# Mutating an antibody Fv against a Bacillota carbohydrate-binding protein

The starting design is an antibody Fv that sits across strands, loops and a helical segment of a carbohydrate-binding protein from a Bacillota bacterium. All complexes described here are computed models, and the binding outcomes are predicted from them, not measured.

Target: MFKNGVLTPDMVSQGEPVTVEYDGLLSRCGADHIYLHYGFDGWHDSRTIPMSHRPVAGYMATVVADGSEEVNFCFKDSANNWDNNSGWNWNCKIK

Starting design: VH: QVQLLESGAVLARPGTSVKISCKASGFTLTDYSMHWVKQRPGQGLEWIGGNDPGKGETMYDPKFQGRVTITADTSTSTVFMELSSLRSEDTAVYYCARRLLSLLDYWGQGTLVTVSS VL: DIQMTQSPSSLSASVGDRVTITCKASQDIINLLSWYQQKPEKAPKSLIYYADNLADGVPSRFSGSGSGTDYTLTISSLQPEDFATYYCLQFGNDPWTFGGGTKVEIK

This is the structural model for those sequences.
């Protein structure tokens, strides 16, 4: 699924890796460090991890789908600017 | 709506250089990276490299490093690929393509470059 | 470099057949794989991204599957317009590499 500079699978099996790609607002505004903020089943057990920068390819991180219903996520930079999809955020369903 | 229009076919001699263009319309060039793909006659596809004009980033396959230069002119919405020290194995069709994350979603029509002595 | 081994290199099939094409990566590419269709003297056309997502306007008879190193493109009921060469492309690691292609021919 592609939406507002983010690419993920639509659905993933529980316990399997999910790769998130980002080239949205923070990346296009020149942020030097971008972090994936994610949680499960309505933001439970939320964490923030750095994303890997790939020249001409944007940002990437891989997480494990440890929830039962969905992975919820959004993005931030090192200056605490957030990209939360205009308040909607993003999610990937868990089978 | 999204369109990538490449420059016309080129006949070149070994040892010379060629510069081909890819004019983009229907989108803002600085929001995407643009990539070049080589296809020799009767052969498969090979990624050459790409440029992100919005971020000022460029990357090349090491096999082309030192002979290829990929640039952009955002004022004309045009991407260029220059290939120097041409050899017979550079005879190929060269495609430009727009990258949408892990997809090359739109492609130019291809530019045939023929290198002959 | 990640080597992409695509098989078969060619196949012959009839309209209505189920066709399966595979790409095997030399290391895990974390589902960062896309599929393309190319007809003679034409540019490639995108079909599948992120291993199993249909690109816009692609008929539902096309599907992708796989993970890790093993990926598959399936055409559930081959149509006359599907006779073409198919390529996978990995974005898992630099440089980006295509599979060798699979030519699907009419039987």
């Amino acid at each position: 699924m592609f939406k507002n500079g983010v690419l993920t699978p639509d659905m993933v099996s529980q316990g399997e890796p999910v790769t998130v790609e980002y080239d949205g607002l923070l990346s296009r505004c020149g942020a030097d460090h971008i972090y994936l903020h994610y949680g499960f089943d309505g933001w439970h057990d939320s964490r923030t991890i750095p994303m890997s920068h790939r020249p001409v390819a944007g940002y990437m991180a891989t997480v494990v789908a440890d929830g039962s219903e969905e992975v919820n996520f959004c993005f931030k930079d090192s200056a605490n600017n957030w990209d939360n999809n205009s308040g909607w955020n993003w999610n990937c369903k868990i089978k | 709506q999204v369109q990538l229009l490449e420059s016309g076919a080129v006949l070149a001699r070994p040892g010379t250089s060629v510069k081909i263009s890819c004019k983009a319309s229907g989108f803002t060039l600085t929001d995407y990276s643009m990539h070049w793909v080589k296809q020799r006659p009767g052969q498969g596809l090979e990624w050459i490299g790409g440029n992100d004009p919005g971020k000022g980033e460029t990357m090349y396959d090491p096999k082309f490093q030192g002979r290829v230069t990929i640039t952009a002119d955002t004022s004309t919405s045009t991407v260029f690929m220059e290939l120097s020290s041409l050899r017979s194995e550079d005879t190929a069709v060269y495609y430009c393509a727009r990258r949408l994350l892990s997809l090359l979603d739109y492609w130019g029509q291809g530019t045939l470059v023929t290198v002959s002595s | 470099d990640i080597q992409m081994t695509q098989s078969p290199s060619s196949l012959s099939a009839s309209v209505g057949d189920r066709v399966t094409i595979t790409c095997k990566a030399s290391q895990d590419i974390i589902n960062l794989l896309s599929w393309y269709q190319q007809k003679p003297e034409k540019a490639p056309k995108s079909l599948i991204y992120y291993a199993d997502n249909l690109a816009d306007g692609v008929p539902s008879r096309f599907s992708g599957s796989g993970s890790g190193t093993d990926y598959t493109l399936t055409i559930s009921s081959l149509q006359p317009e599907d006779f073409a060469t198919y390529y996978c492309l990995q974005f898992g690691n630099d440089p980006w590499t295509f599979g060798g292609g699979t030519k699907v021919e009419i039987k």

Binder residues are marked HC (heavy chain) or LC (light chain) and numbered sequentially along each chain; unmarked residues belong to the target. CDR-H1 and CDR-H2 meet Arg28 and surround Val56. CDR-H3 stretches from Val56 and Ala57 to Phe2 and Glu21, while the light chain covers Leu7, Pro9 and Thr19. Each step mutates the template, the best design so far.

## Step 1: LC Phe91 to Glu

LC Phe91, which hydrogen-bonds to Arg54 through its backbone, becomes Glu. Computed binding is essentially unchanged, and the template stays. The bond persists, plausibly because it needs no particular side chain.

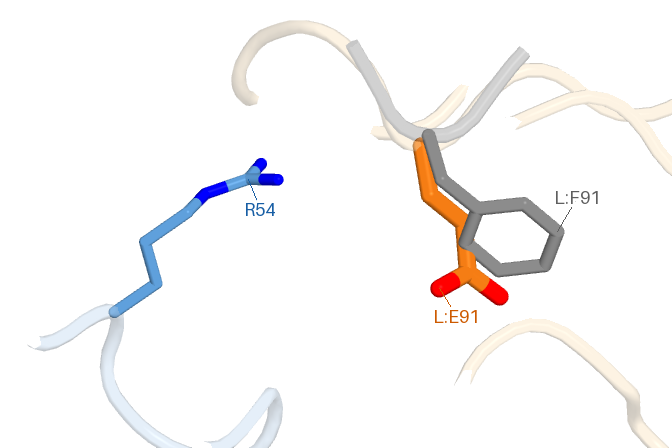
LC Phe91 to Glu beside Arg54, with the old side chain gray, the new one orange and target residues blue. These views use one predicted model apiece and draw its polar contacts as dashes; some don't hold up in repeat predictions, and the text doesn't count them.

## Step 2: HC Leu100 to Phe and LC Asn53 to Phe

Phenylalanine replaces both HC Leu100, which rests on Phe2, and LC Asn53, which grazes Met1 and Asp10. The predicted effect is negative. HC Phe100 still meets Phe2, and LC Phe53 lies against Leu7, Pro9 and Asp10, so the contacts do not explain the decline.

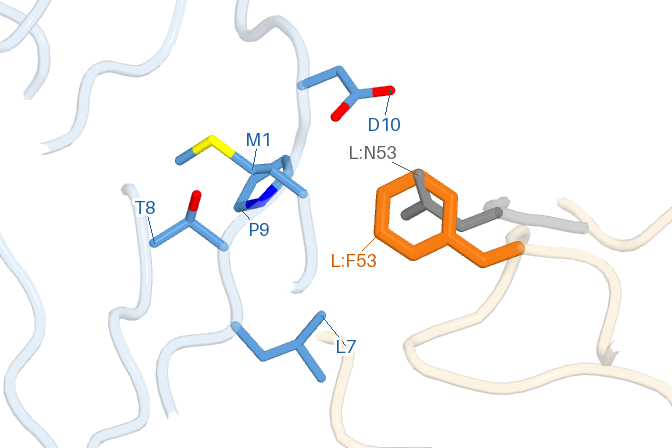
LC Asn53 to Phe near Leu7, Pro9 and Asp10.

## Step 3: HC Glu57 to Val and LC Tyr49 to Trp

HC Glu57, hydrogen-bonded to His53 and the Val56 backbone, becomes Val, while framework residue LC Tyr49, against Leu7, becomes Trp. The variant is predicted to bind far more weakly. The tryptophan extends to Thr8, Pro9 and Glu21, but the valine makes no lasting contact and packing around Val56 thins. The lost hydrogen bonds may be responsible, although neither mutation is isolated.

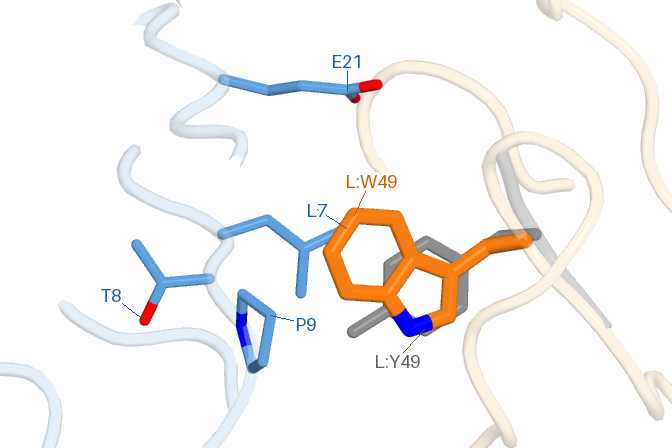
LC Tyr49 to Trp near Leu7, Thr8, Pro9 and Glu21, with the old binder laid onto the new pose.

## Step 4: HC Lys55 to Leu and LC Phe91 to Asp

Leucine replaces HC Lys55, which forms a salt bridge with Asp23 and a hydrogen bond with Ser27 but lies near the like-charged Arg28. LC Phe91, backbone-bonded to Arg54, becomes Asp. The predicted effect is neutral, and neither mutation is kept. The leucine leans on Arg28 and the Arg54 bond survives; relief of repulsion may offset the lost polar contacts.

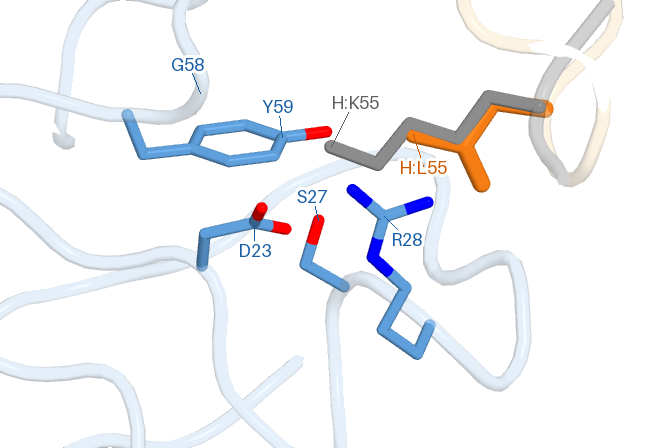
HC Lys55 to Leu beside Asp23, Ser27 and Arg28.

## Step 5: HC Asp31 to Tyr, Gly54 to Arg, Leu100 to Phe and Ser102 to Asp

Tyr replaces HC Asp31, backbone-bonded to Arg28, and Arg replaces HC Gly54, which skims the same residue. HC Leu100, on Phe2, becomes Phe, and HC Ser102, hydrogen-bonded to Glu21, becomes Asp. Computed binding goes down sharply. No reliable pose emerges, so charge repulsion at Arg28 and Glu21 is only a conjecture.

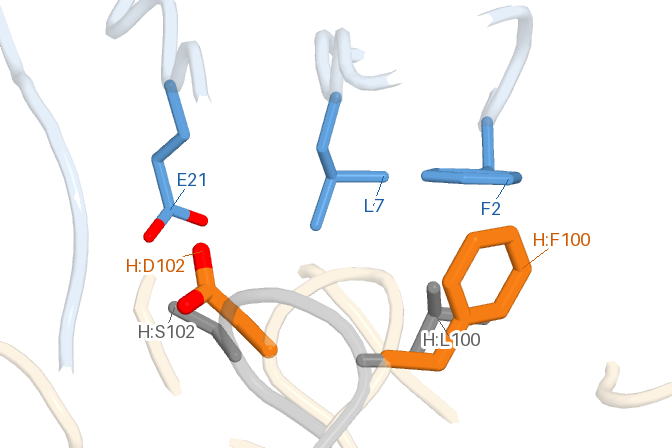
HC Leu100 to Phe and HC Ser102 to Asp near Phe2, Leu7 and Glu21, laid onto the template's pose.

## Step 6: HC Asp52 to His

HC Asp52 in CDR-H2, which forms a salt bridge with Arg28 and touches Val56, becomes His. This mutation is predicted to diminish binding greatly. The histidine only brushes Val56, and Arg28 loses its bonds to the backbones of HC Thr30 and HC Asp31, pairing with the latter's side chain instead. The original carboxylate probably holds Arg28 in place for that network.

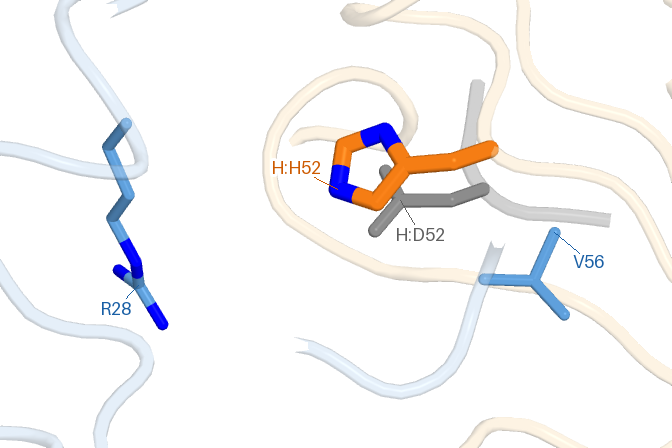
HC Asp52 to His with Arg28 and Val56.

## Step 7: LC Asn53 to Tyr

LC Asn53 in CDR-L2, in glancing contact with Met1 and Asp10, becomes Tyr. The variant outperforms the template in silico and replaces it. The tyrosine lies on Pro9 and Asp10 and hydrogen-bonds to the Asp10 backbone, while HC Leu103 and LC Tyr49 close on Phe2. A ring with a hydroxyl seems to suit this partly polar loop. The phenylalanine of step 2 lacks that group, but its companion mutation clouds the comparison.

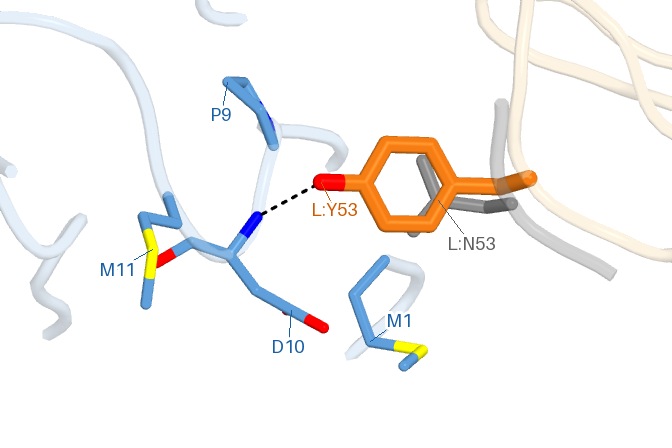
LC Asn53 to Tyr beside Met1, Pro9 and Asp10.

## Step 8: HC Asp31 to Glu, Leu101 to Arg and Ser102 to Tyr; LC Tyr50 to Asn

HC Asp31 and HC Ser102, bonded to Arg28 and Glu21 respectively, become Glu and Tyr. Arg replaces HC Leu101, nestled among Phe2, Val6, Leu7, Glu21 and Asp23, and Asn replaces LC Tyr50, which covers Leu7 through Pro9 and Thr19. The predicted effect is strongly negative. The pose is uncertain, but placing a charge in a largely nonpolar patch and removing a broad ring are plausible costs.

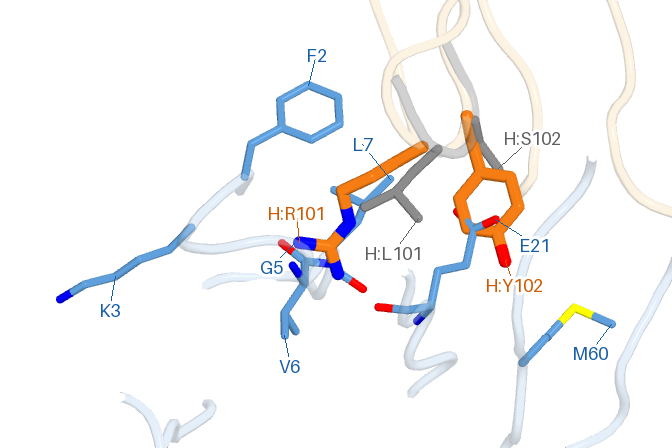
HC Leu101 to Arg and HC Ser102 to Tyr near Phe2, Val6, Leu7 and Glu21, laid onto the template's pose.

## Step 9: HC Leu100 to Ala

HC Leu100, against Phe2, is shortened to Ala. The variant is predicted to bind more weakly. Alanine still reaches Phe2, but HC Leu103 loses that ring and HC Leu101 loses Asp23, suggesting that leucine's shape supports the surrounding CDR-H3 packing.

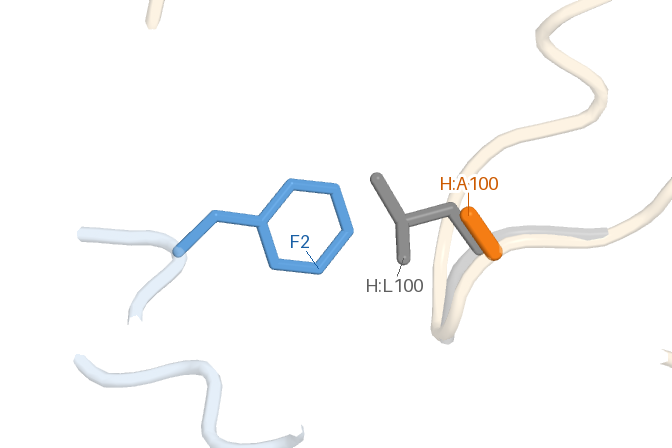
HC Leu100 to Ala beside Phe2.

## Step 10: HC Gly50 to Gln and LC Ala51 to Thr

HC Gly50, which scarcely reaches Val56, becomes Gln, and LC Ala51, without a stable target contact, becomes Thr. The pair underperforms badly in silico. The complex cannot be modelled with confidence, leaving the cause unresolved.

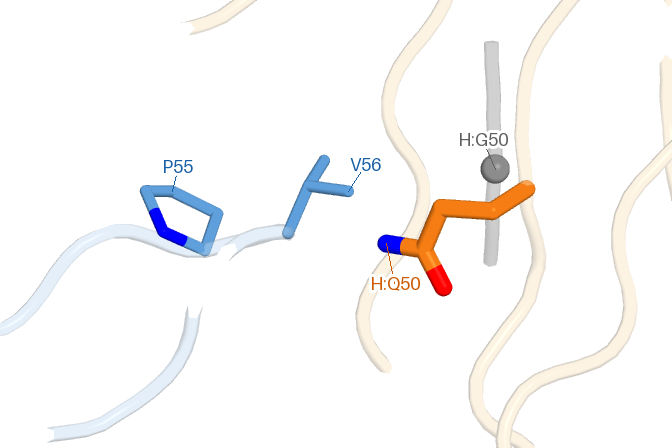
HC Gly50 to Gln near Pro55 and Val56.

## Step 11: HC Arg99 to Lys and Leu103 to Glu; LC Leu32 to Trp and Trp96 to Asp

HC Arg99, hydrogen-bonded to the Val56 and Ala57 backbones, becomes Lys, and HC Leu103, on Phe2, becomes Glu. LC Leu32, against Thr19 and Glu21, becomes Trp, and LC Trp96, on Ala57, becomes Asp. Computed binding drops steeply. LC Trp32 meets Glu21 and Met60, but the other new side chains make little or no contact. A loosened hold on Val56, Ala57 and Phe2 probably contributes.

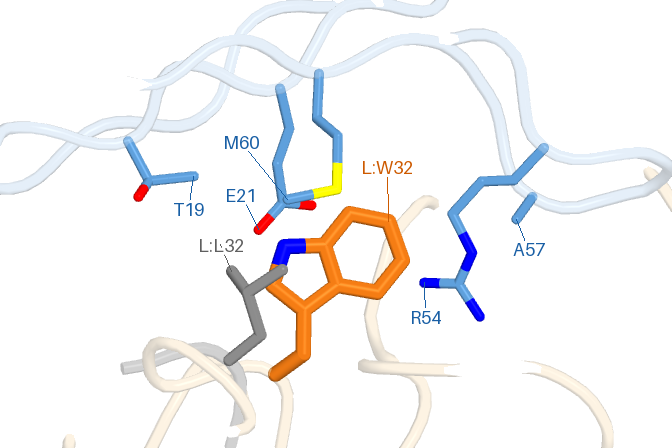
LC Leu32 to Trp near Thr19, Glu21 and Met60.

## Step 12: HC Gly50 to Gln; LC Ala51 to Thr, Asp52 to Asn and Trp96 to Phe

HC Gly50, near Val56, again becomes Gln. LC Ala51 and LC Asp52, neither engaging the target, become Thr and Asn, and LC Trp96, on Ala57, becomes Phe. Together they are predicted to boost binding, and all four enter the template. HC Gln50, LC Phe96 and HC Trp47 now enclose Val56 in place of HC Ser33 and HC His35. Given step 10, the two added mutations make the difference; perhaps the smaller ring leaves room for the glutamine.

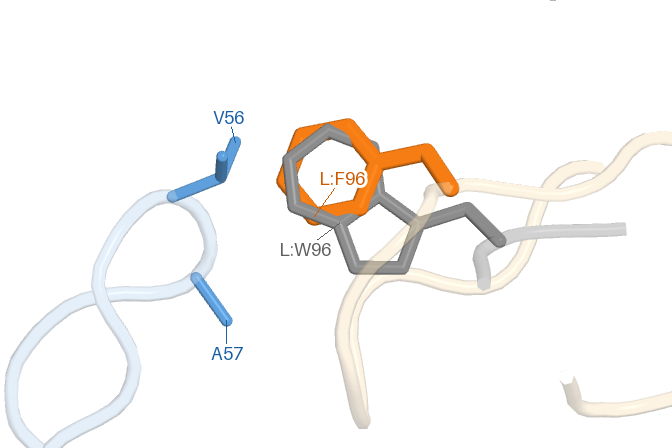
LC Trp96 to Phe beside Val56 and Ala57.

## Step 13: HC Leu104 to Phe and LC Gly92 to Ser

HC Leu104, with no persistent target contact, becomes Phe, and LC Gly92, which skims Met60, becomes Ser. Computed binding goes up, and both are carried forward. The phenylalanine stays off the target and the serine only grazes Arg54, Ala57 and Met60, so direct contacts do not account for the gain.

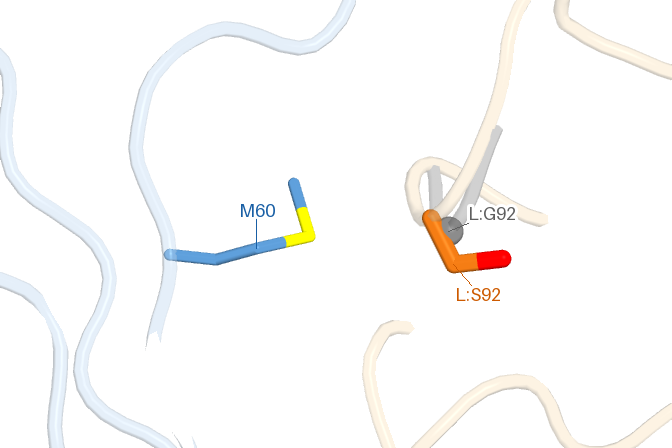
LC Gly92 to Ser near Met60.

## Step 14: HC Asp31 to Ala and Arg99 to Leu

Ala replaces HC Asp31, now only marginally in touch with Arg28. Leu replaces HC Arg99, which now pairs with Glu21 as well as bonding to the Val56 and Ala57 backbones. The variant is predicted to bind much more weakly. The alanine's backbone bonds to Arg28, whereas the leucine reproduces none of the arginine's polar contacts, making it the likelier cause.

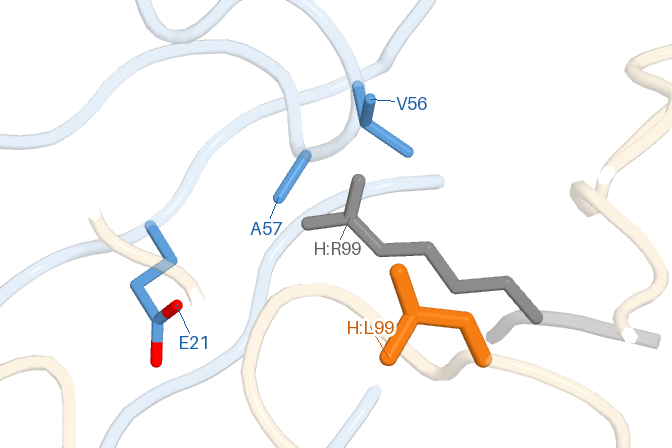
HC Arg99 to Leu with Glu21, Val56 and Ala57.

## Step 15: LC Asn93 to Asp

LC Asn93, which lies against Arg54 and hydrogen-bonds to it, becomes Asp. Computed binding holds about level, and the template stays. A salt bridge replaces the earlier contacts, apparently an even trade.

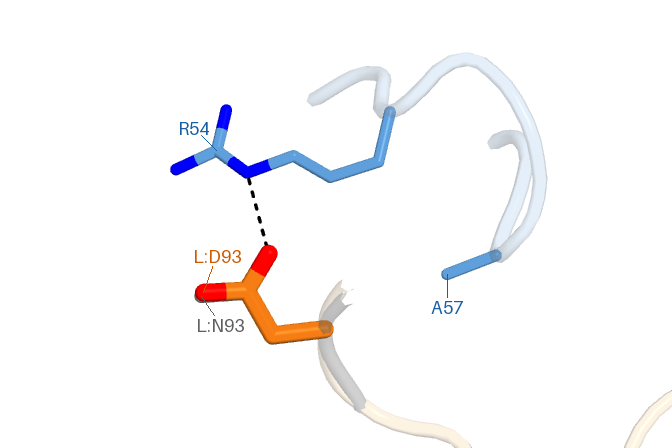
LC Asn93 to Asp near Arg54 and Ala57.

## The final design and what the predictions favor

The best design is that of step 13, predicted to bind far more tightly than the start, with a confidently modelled interface. It combines HC Gly50 to Gln and Leu104 to Phe with LC Ala51 to Thr, Asp52 to Asn, Asn53 to Tyr, Gly92 to Ser and Trp96 to Phe.

Final design: VH: QVQLLESGAVLARPGTSVKISCKASGFTLTDYSMHWVKQRPGQGLEWIGQNDPGKGETMYDPKFQGRVTITADTSTSTVFMELSSLRSEDTAVYYCARRLLSLFDYWGQGTLVTVSS VL: DIQMTQSPSSLSASVGDRVTITCKASQDIINLLSWYQQKPEKAPKSLIYYTNYLADGVPSRFSGSGSGTDYTLTISSLQPEDFATYYCLQFSNDPFTFGGGTKVEIK

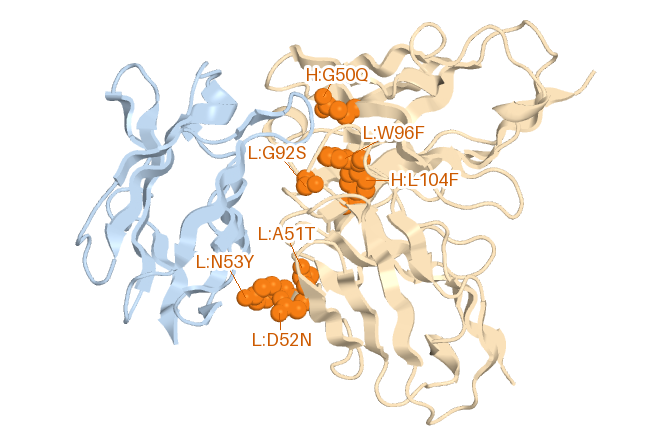
The final complex, with the target pale blue, the binder pale orange and side chains that differ from the start as orange spheres.

The predictions favor charged anchors flanked by fitted packing. HC Asp52 secures Arg28, and HC Arg99 links Glu21 to the Val56 and Ala57 backbones, although only the aspartate is tested alone. Leucines at HC 100, 101 and 103 cover the Phe2 patch, with the small, polar HC Ser102 bonding to Glu21. Tyrosines at LC 50 and 53 combine packing around Pro9 with hydrogen bonds to the target's backbone. Around Val56, HC Gln50 is favored only in the combination that includes LC Phe96.

Changes to avoid are replacing either anchor and shrinking HC Leu100. Combined mutations also caution against charging the Phe2 patch or putting a nonpolar residue at HC 57. Adding acidic side chains near Arg54 brings no predicted gain.